Designing a minibinder for a phosphopantetheine-binding protein

The starting design is a helical minibinder of 88 residues that rests its first two helices against its target, a phosphopantetheine-binding protein from Actinomycetes.

Target sequence, possibly one domain of the protein: MDESKKVQTMESSPRSHSADLDFSGSADVLELVRSVWRDVLDFEPDDDIGFFDSGGDSHLLFVLVDRLSKASGQKLKTIEVLKADTVSGQADLLIRLRQAQPENSTDDS

Starting design: SIEEEFEKLFEELEKENREDAIIFITVQAMYKRVMRLHAKGRISKREIRRYIRKLRRIRRRLRKKGTEQARKIVRFINKVIRELRALI

The two are predicted to dock like this:
């Protein structure tokens, strides 16, 4: 009785494989940040133009911080996002924070 | 430095009054924009004076509030204005 078990041949390729992000995570993080900015600003950002130069304001900055935190799984401080004021800068910030998280790994470095 | 003072005061303001923190971020953003453009030679003295006028309007509104937090931001704005005036 395995009529339901036939691996839905038309089943979209399973997304359980996310290991492809391990060695090129910077590109994936960059797109994540760009996507969040696009949603907050309602247009496509330039990676190297600052948030306030791209039409952002202080109210939208708090929205940005909240959404970046949720999308990345990182606990971001507003001051950190402010100091990294571009898409590229915030992608670098997220990468640095991911590498510096001791809770998820106990490296003996 | 102005950046170190910003970081310390911002954490305090964010806990106490988000509206003041928003104003404070705006002041810092103006400062950093002027300094960045000036370093690139891409801002005129007239434009710098325009930023100083905006900062003076923000300072006036904060002085009317009369709160301790507003006074701290006013002192920060005074430092920013002094640095911007040195560029013109």
């Amino acid at each position: 009785m395995d009529e339901s078990k036939k691996v839905q041949t038309m089943e979209s390729s399973p997304r359980s494989h996310s290991a492809d992000l391990d060695f090129s995570g910077s590109a994936d993080v960059l797109e994540l940040v760009r996507s969040v900015w696009r949603d907050v600003l309602d247009f496509e950002p330039d990676d190297d133009i600052g948030f306030f130069d791209s039409g952002g304001d202080s109210h939208l900055l708090f929205v940005l911080v909240d959404r970046l935190s949720k999308a990345s799984g990182q606990k971001l401080k507003t001051i950190e996002v402010l100091k990294a004021d571009t898409v590229s800068g915030q992608a670098d910030l997220l990468i640095r924070l991911r590498q510096a998280q001791p809770e998820n790994s106990t490296d003996d470095s | 430095s102005i950046e170190e003072e910003f970081e310390k005061l911002f954490e305090e303001l964010e806990k106490e009054n988000r509206e003041d923190a928003i104003i404070f971020i705006t002041v810092q953003a103006m400062y950093k924009r002027v300094m960045r453009l000036h370093a690139k030679g891409r801002i005129s003295k007239r434009e710098i004076r325009r930023y100083i006028r905006k900062l003076r309007r923000i300072r006036r509104r904060l002085r009317k509030k009369g709160t301790e937090q507003a006074r701290k931001i006013v002192r920060f704005i005074n430092k920013v204005i002094r640095e911007l005036r040195a560029l013109i």

On binder helix 1, F6 lies against target I79 and L82, while E7 touches target I79 and forms a salt bridge with K83. Binder F10 and E14 both meet target T78, the latter through a hydrogen bond.

On binder helix 2, R18, I22, I25, T26 and A29 cover a patch made of target F52, S58, L61, F62 and L82. Farther along, binder R33 and R36 pair with target D53, and R36 also reaches target D85.

All structures and binding outcomes here come from computation, and none has been measured in an experiment. Each design is made from, and compared with, the best one so far, called the baseline.

1. What does Q28Y/A29V do in helix 2, where Q28 has no steady partner and A29 touches target F52? Predicted affinity is much higher, and both swaps enter the baseline. V29 still meets F52, while Y28 makes no lasting target contact. Valine may cover the aromatic ring more fully than alanine, but neither swap can be credited alone.

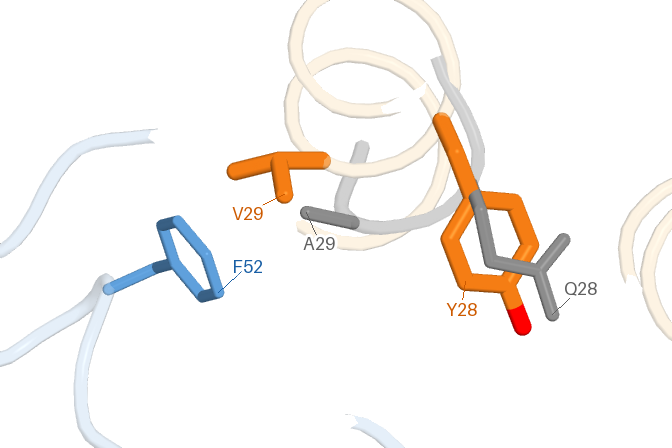
Q28Y/A29V near target F52, with old side chains in gray, new ones in orange and the target in blue. Only one of the repeated predictions is pictured each time, with dashes for its possible hydrogen bonds; only those that persist from model to model count as bonds in the text.

2. How does E11Y/R33F fare, given that E11 on helix 1 has no steady contact and R33 on helix 2 pairs with target D53? This design is expected to be a much weaker binder and is dropped. Neither new ring settles on the target, and the salt bridge is gone. The cost could come from either swap or from their combination.

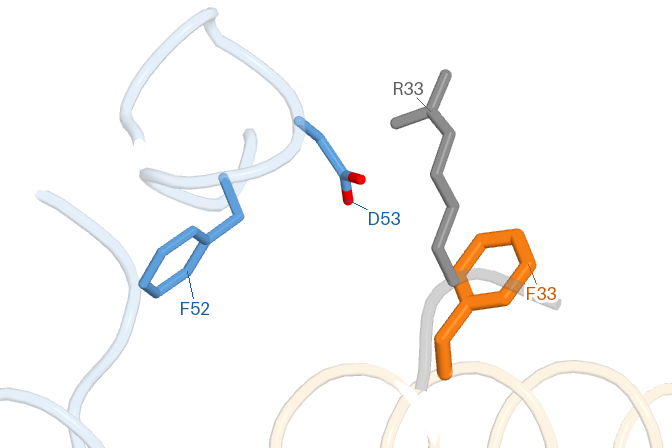
R33F beside target F52 and D53.

3. Binder R18, early in helix 2, leans on target F62; what follows from R18M? The swap is predicted to be harmless but brings no gain, so the baseline keeps arginine. Methionine also lies against F62, which suggests that this contact relies on a long, flexible chain more than on charge.

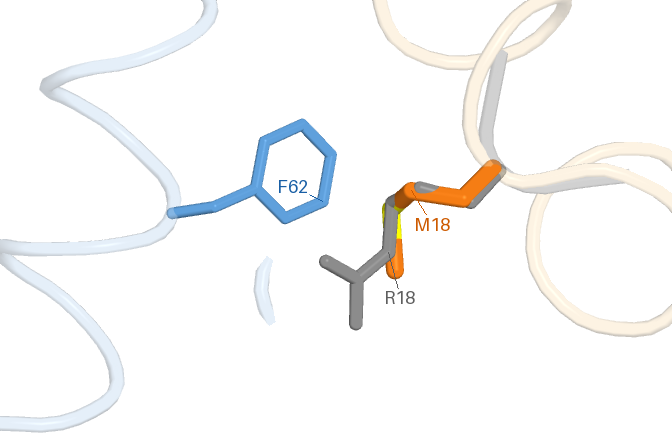
R18M next to target F62.

4. What happens with F10R, which changes a helix 1 ring that touches target T78 and I79 in the baseline? By the model, the design is far less likely to bind, and F10 stays. The binder can no longer be placed reliably on the target. A charged side chain probably suits this snug, largely nonpolar contact poorly.

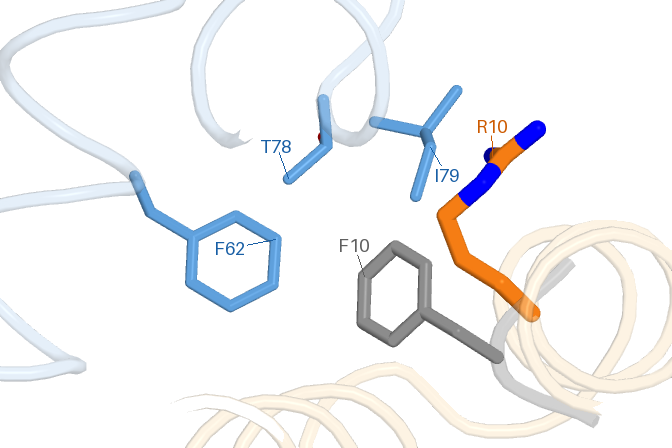
F10R with target F62, T78 and I79.

5. In helix 2, R18 meets target F62 and V29 meets target F52; what does R18P/V29A do? Predicted affinity is much lower, and neither swap is kept. P18 loses F62, while A29 still touches F52. Binder R33 gains packing against target D53, and binder R36 a salt bridge to target D85. Proline may disturb the helix and alanine may cover F52 less well, but their effects cannot be separated.

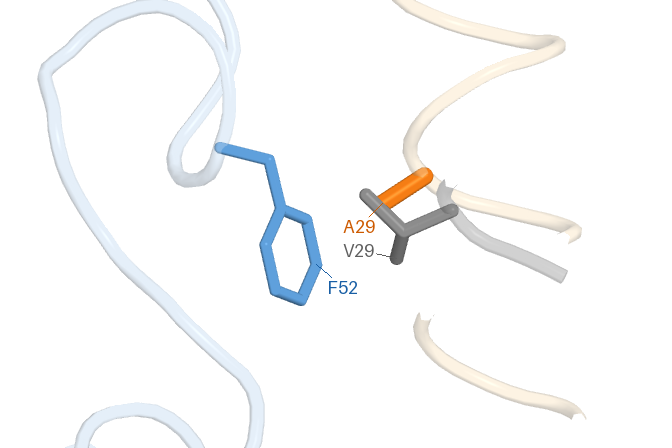
V29A beside target F52.

6. What is the effect of F6A, at a helix 1 position resting on target I79 and L82? The result is expected to be a weaker binder, so F6 remains. Alanine reaches neither residue, although binder Y28 now touches L82. The likely cost is the loss of a broad hydrophobic cover over these two aliphatic side chains.

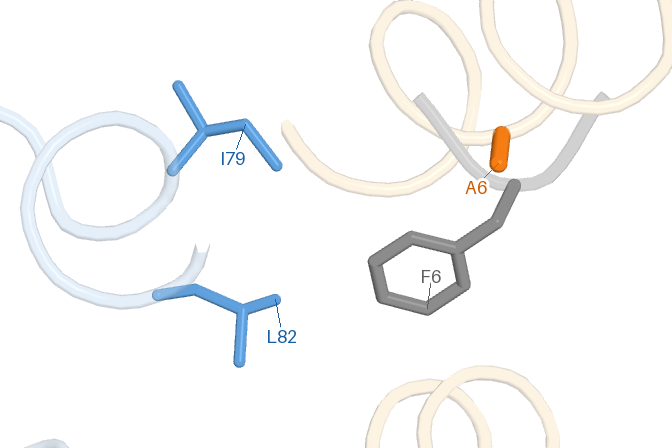
F6A with target I79 and L82.

7. Binder R36 on helix 2 forms a salt bridge with target D53; how does R36Y compare? This swap is predicted to be harmful and is set aside. Tyrosine finds no steady partner, suggesting that a positive charge here is useful opposite the target's aspartate.

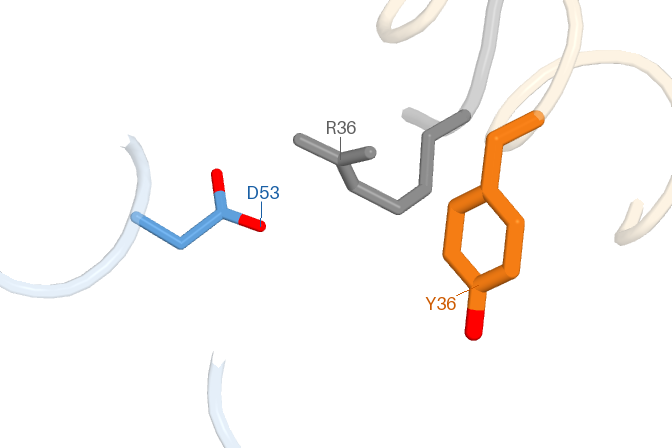
R36Y near target D53.

8. What comes of E14S, where the helix 1 glutamate hydrogen-bonds to target T78? The model makes this design less likely to bind, and the baseline stands. Serine holds no contact with the target. It can form hydrogen bonds, but is probably too short to reach the threonine hydroxyl.

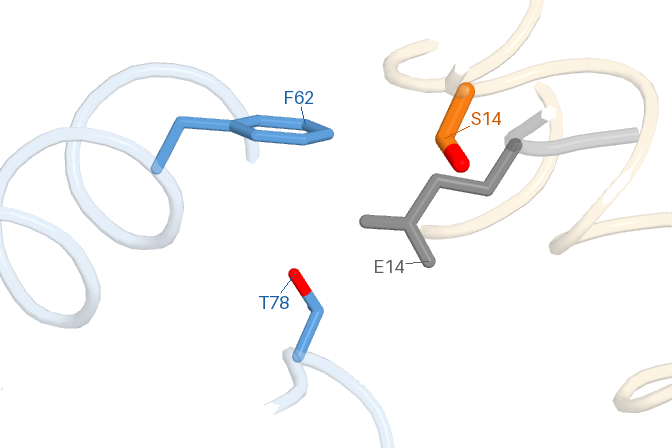
E14S with target F62 and T78.

9. How does V29F play out at the helix 2 position facing target F52? A much weaker binder is expected, so valine stays. F29 touches target F52 and L82, but binder I22 loses its backbone hydrogen bond to target S58 and its contact with H59. Binder R33 also loses its salt bridge to target D53. The ring may shift helix 2, gaining one contact at the expense of others.

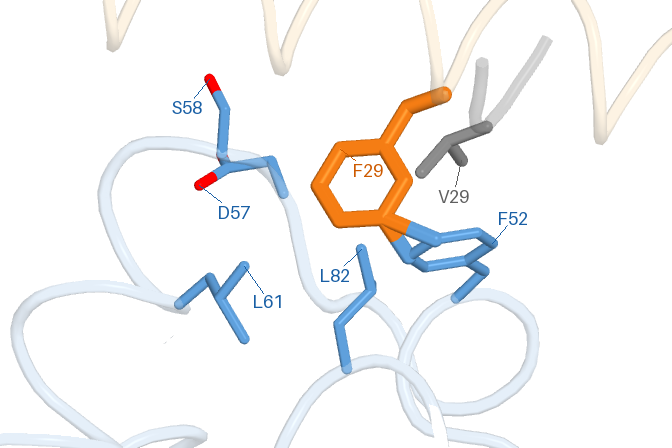
V29F among target F52, D57, S58, L61 and L82.

10. What does R33Y do to a helix 2 position that pairs with target D53? Predicted affinity is about the same, and the baseline keeps R33. Tyrosine only grazes D53, so this salt bridge appears dispensable. Its loss alone is therefore unlikely to explain design 2.

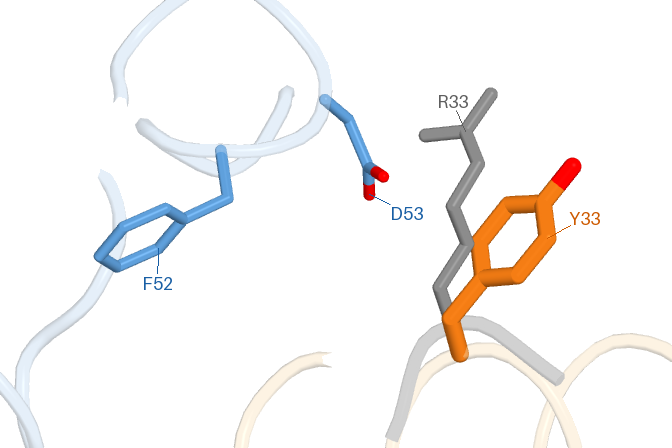
R33Y beside target F52 and D53.

11. With binder V29 lying against target F52, what does V29W bring? The swap is predicted to be harmful and is not kept. Tryptophan still touches F52, so the contacts do not explain the drop. This position seems to prefer valine to an aromatic ring, though size cannot be the whole story, since the smaller phenylalanine costs more.

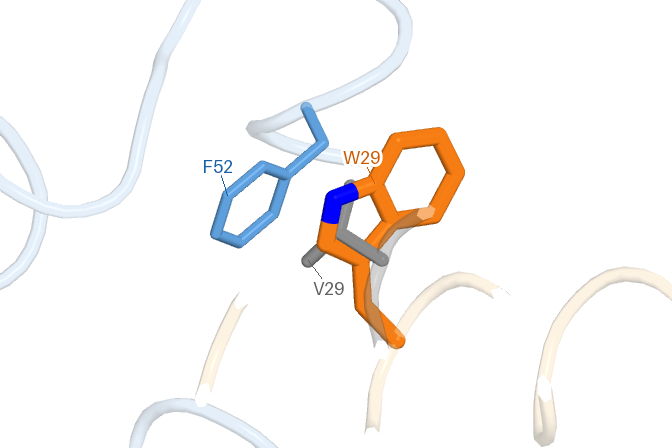
V29W next to target F52.

12. Binder E14 hydrogen-bonds to target T78, and binder R18 rests on target F62; how does E14Q/R18L fare? It is far less likely to bind, by the model, and is discarded. L18 keeps the F62 contact, but Q14 only brushes T78, and binder I22 loses its backbone bond to target S58. Neutral glutamine may be a poorer partner for the hydroxyl, though leucine could share the blame.

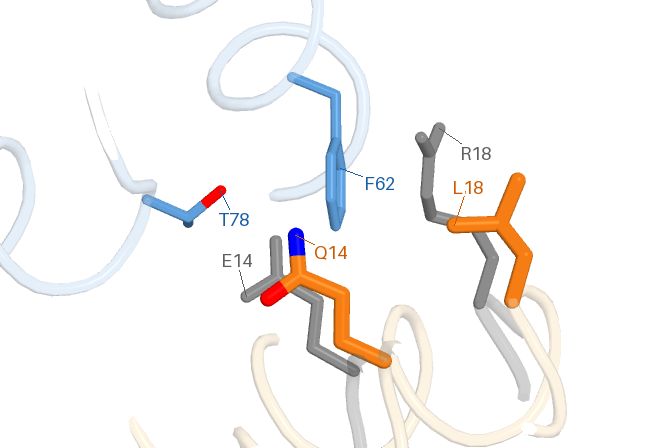
E14Q/R18L with target F62 and T78.

13. What about E11M, at a helix 1 position with no steady hold on the target? Predicted affinity is essentially unchanged, and E11 is retained. Methionine makes only glancing contact with target I79, probably too little to matter at the edge of the interface.

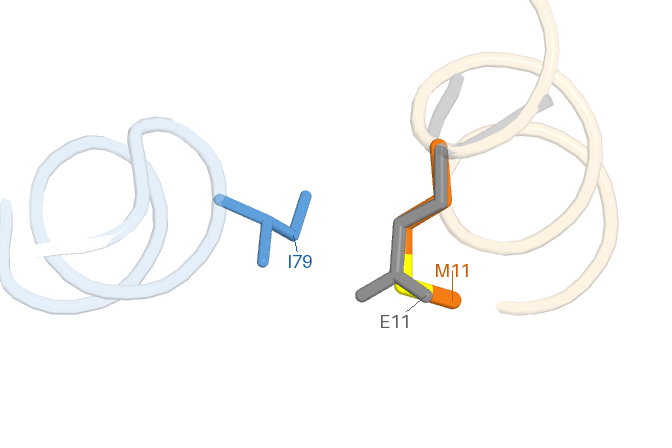
E11M near target I79.

14. Binder Q69 sits on helix 4, away from the target; what does Q69N do? The design is expected to be a stronger binder and becomes the baseline. N69 makes no target contact either, but binder Y28 now rests against target L82. An indirect effect on how the helices settle is possible, though the contacts do not show how it would arise.

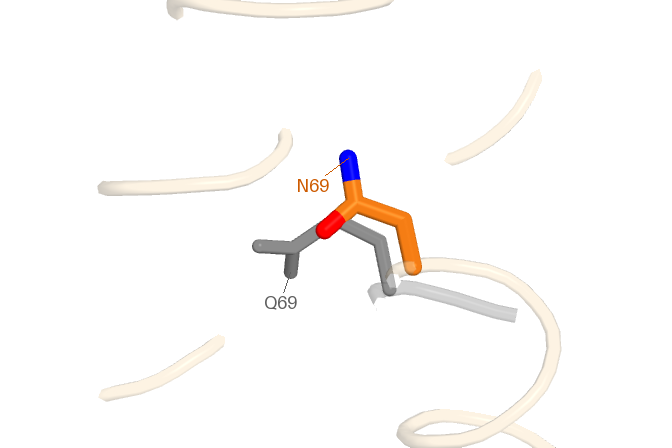
Q69N, with no target residue close enough to be drawn.

15. What follows from E3D, which shortens a helix 1 side chain that has no steady target partner? The design is about as likely to bind as before, by the model, so E3 stays. Aspartate keeps the negative charge and likewise makes no lasting contact, which may be why little changes.

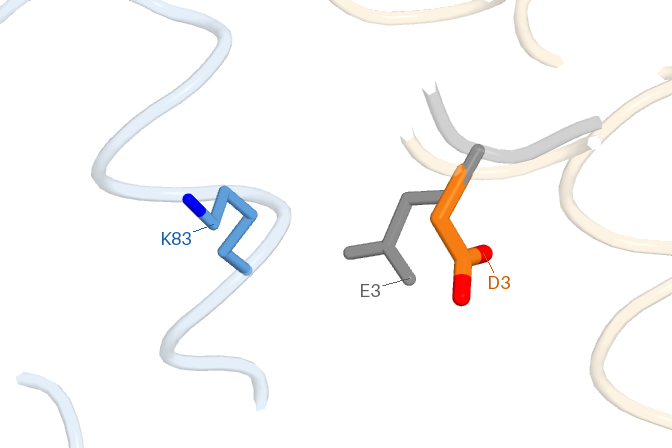
E3D near target K83.

16. Binder E7 on helix 1 touches target I79 and K83 and pairs with the lysine's charge; how does E7D compare? This swap is predicted to be helpful and joins the baseline. D7 keeps the I79 contact and the salt bridge, but no longer packs against K83. Binder E3 now also pairs with K83 and binder I25 gains contact with target L82, while binder T26 loses a backbone hydrogen bond to target S58. The shorter acid may hold the lysine where both negative charges can reach it.

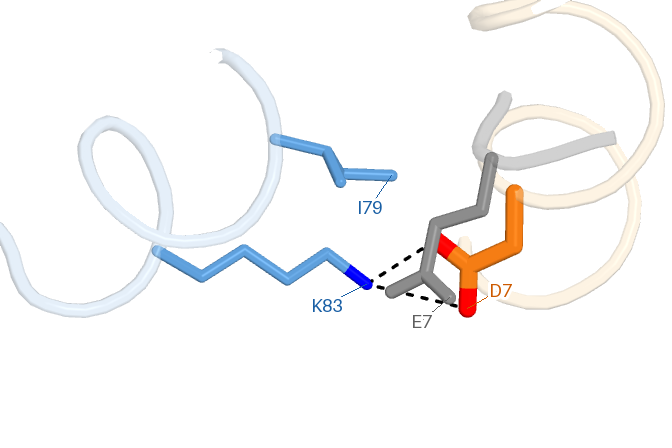
E7D with target I79 and K83.

17. What happens when F10N puts a small amide in place of the helix 1 ring on target T78 and I79? Predicted affinity is far lower, and the swap is rejected. No dependable bound arrangement emerges. Together with F10R, this suggests that the position needs hydrophobic bulk that neither polar side chain supplies.

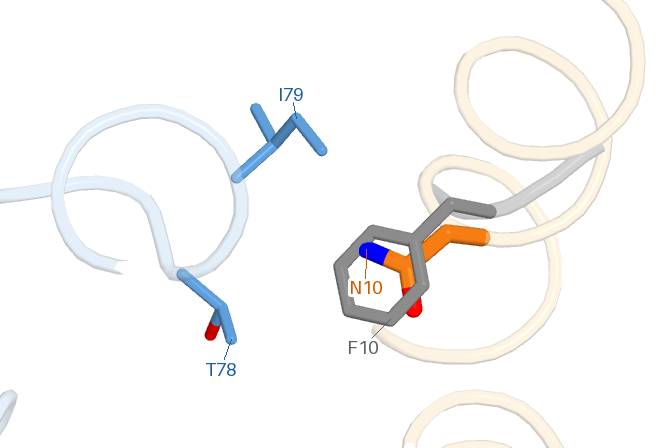
F10N beside target T78 and I79.

18. Binder F6 covers target I79 and L82; what does F6L make of that contact? The design is expected to be a much weaker binder, so F6 is kept. Leucine touches both residues and target K83 as well, but binder E3 loses its salt bridge to K83 and binder I22 its backbone bond to target S58. Since leucine costs more than alanine did against an earlier baseline, its branched shape may upset the fit beyond simply removing the ring.

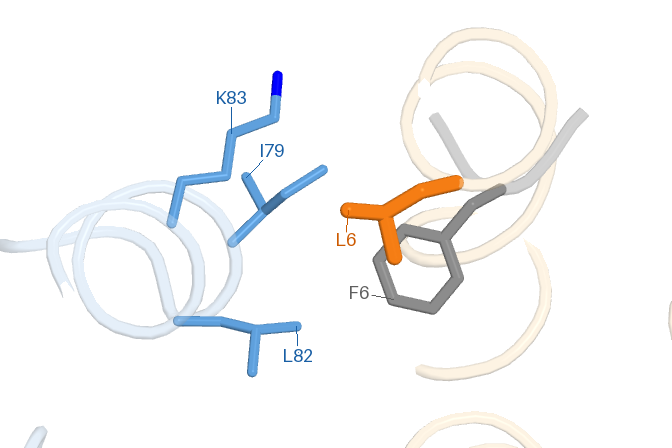
F6L with target I79, L82 and K83.

19. How does I25F fare in the middle of helix 2, where isoleucine touches target F52, S58, L61, F62 and L82? The swap is predicted to be very harmful, and the baseline holds. The model finds no trustworthy placement for the binder. A larger, rigid ring probably cannot fit the hollow that isoleucine fills.

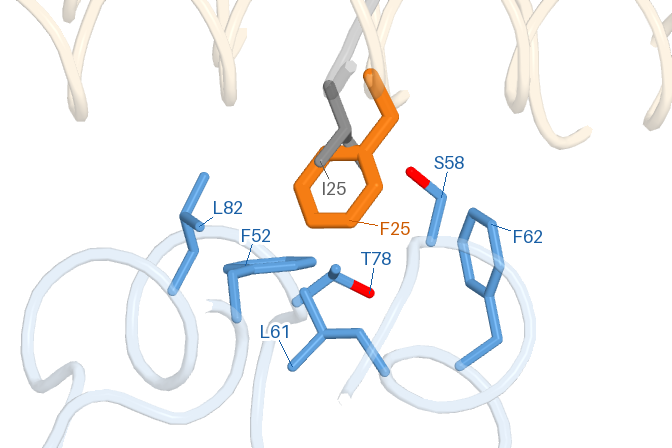
I25F among target F52, S58, L61, F62, T78 and L82.

The best overall is design 16, which carries E7D/Q28Y/A29V/Q69N. Its predicted affinity is much higher than that of the starting design, and its interface is modelled with confidence.

Final design: SIEEEFDKLFEELEKENREDAIIFITVYVMYKRVMRLHAKGRISKREIRRYIRKLRRIRRRLRKKGTENARKIVRFINKVIRELRALI

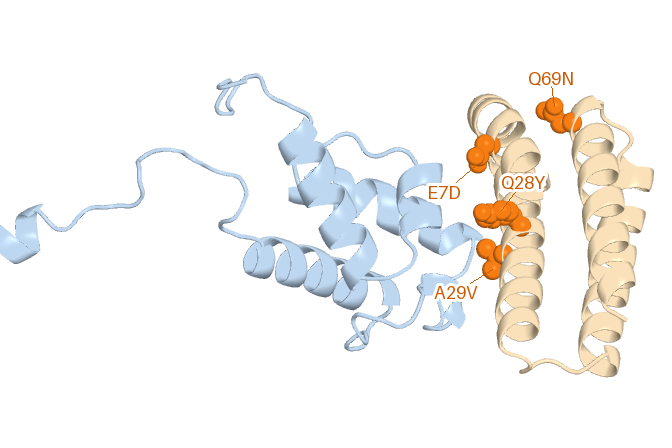
The whole final complex, with the target in pale blue, the binder in pale orange and the side chains that differ from the start as orange spheres.

Against this target, the predictions favor a closely fitted hydrophobic center. Binder F6 and F10 lay aromatic rings over target T78, I79 and L82. Compact, branched side chains at binder I25 and V29 suit the patch around target F52, with binder Y28 on target L82. Binder I22 and T26 hydrogen-bond to target S58; neither is swapped, but loss of the I22 backbone bond accompanies several large predicted drops.

Around that center, the predictions favor binder D7 and E3 facing target K83, binder E14 reaching target T78, and binder R36 pairing with target D53. Binder N69 is favored from a distance, for unclear reasons. Binder positions 11 and 18 each tolerate methionine, and 33 tolerates tyrosine, although the paired swaps involving these positions all fare badly. In the binder, the model argues against aromatic rings at 25 or 29, polar residues at 10, smaller aliphatic residues at 6, and giving up the glutamate at 14 or the arginine at 36.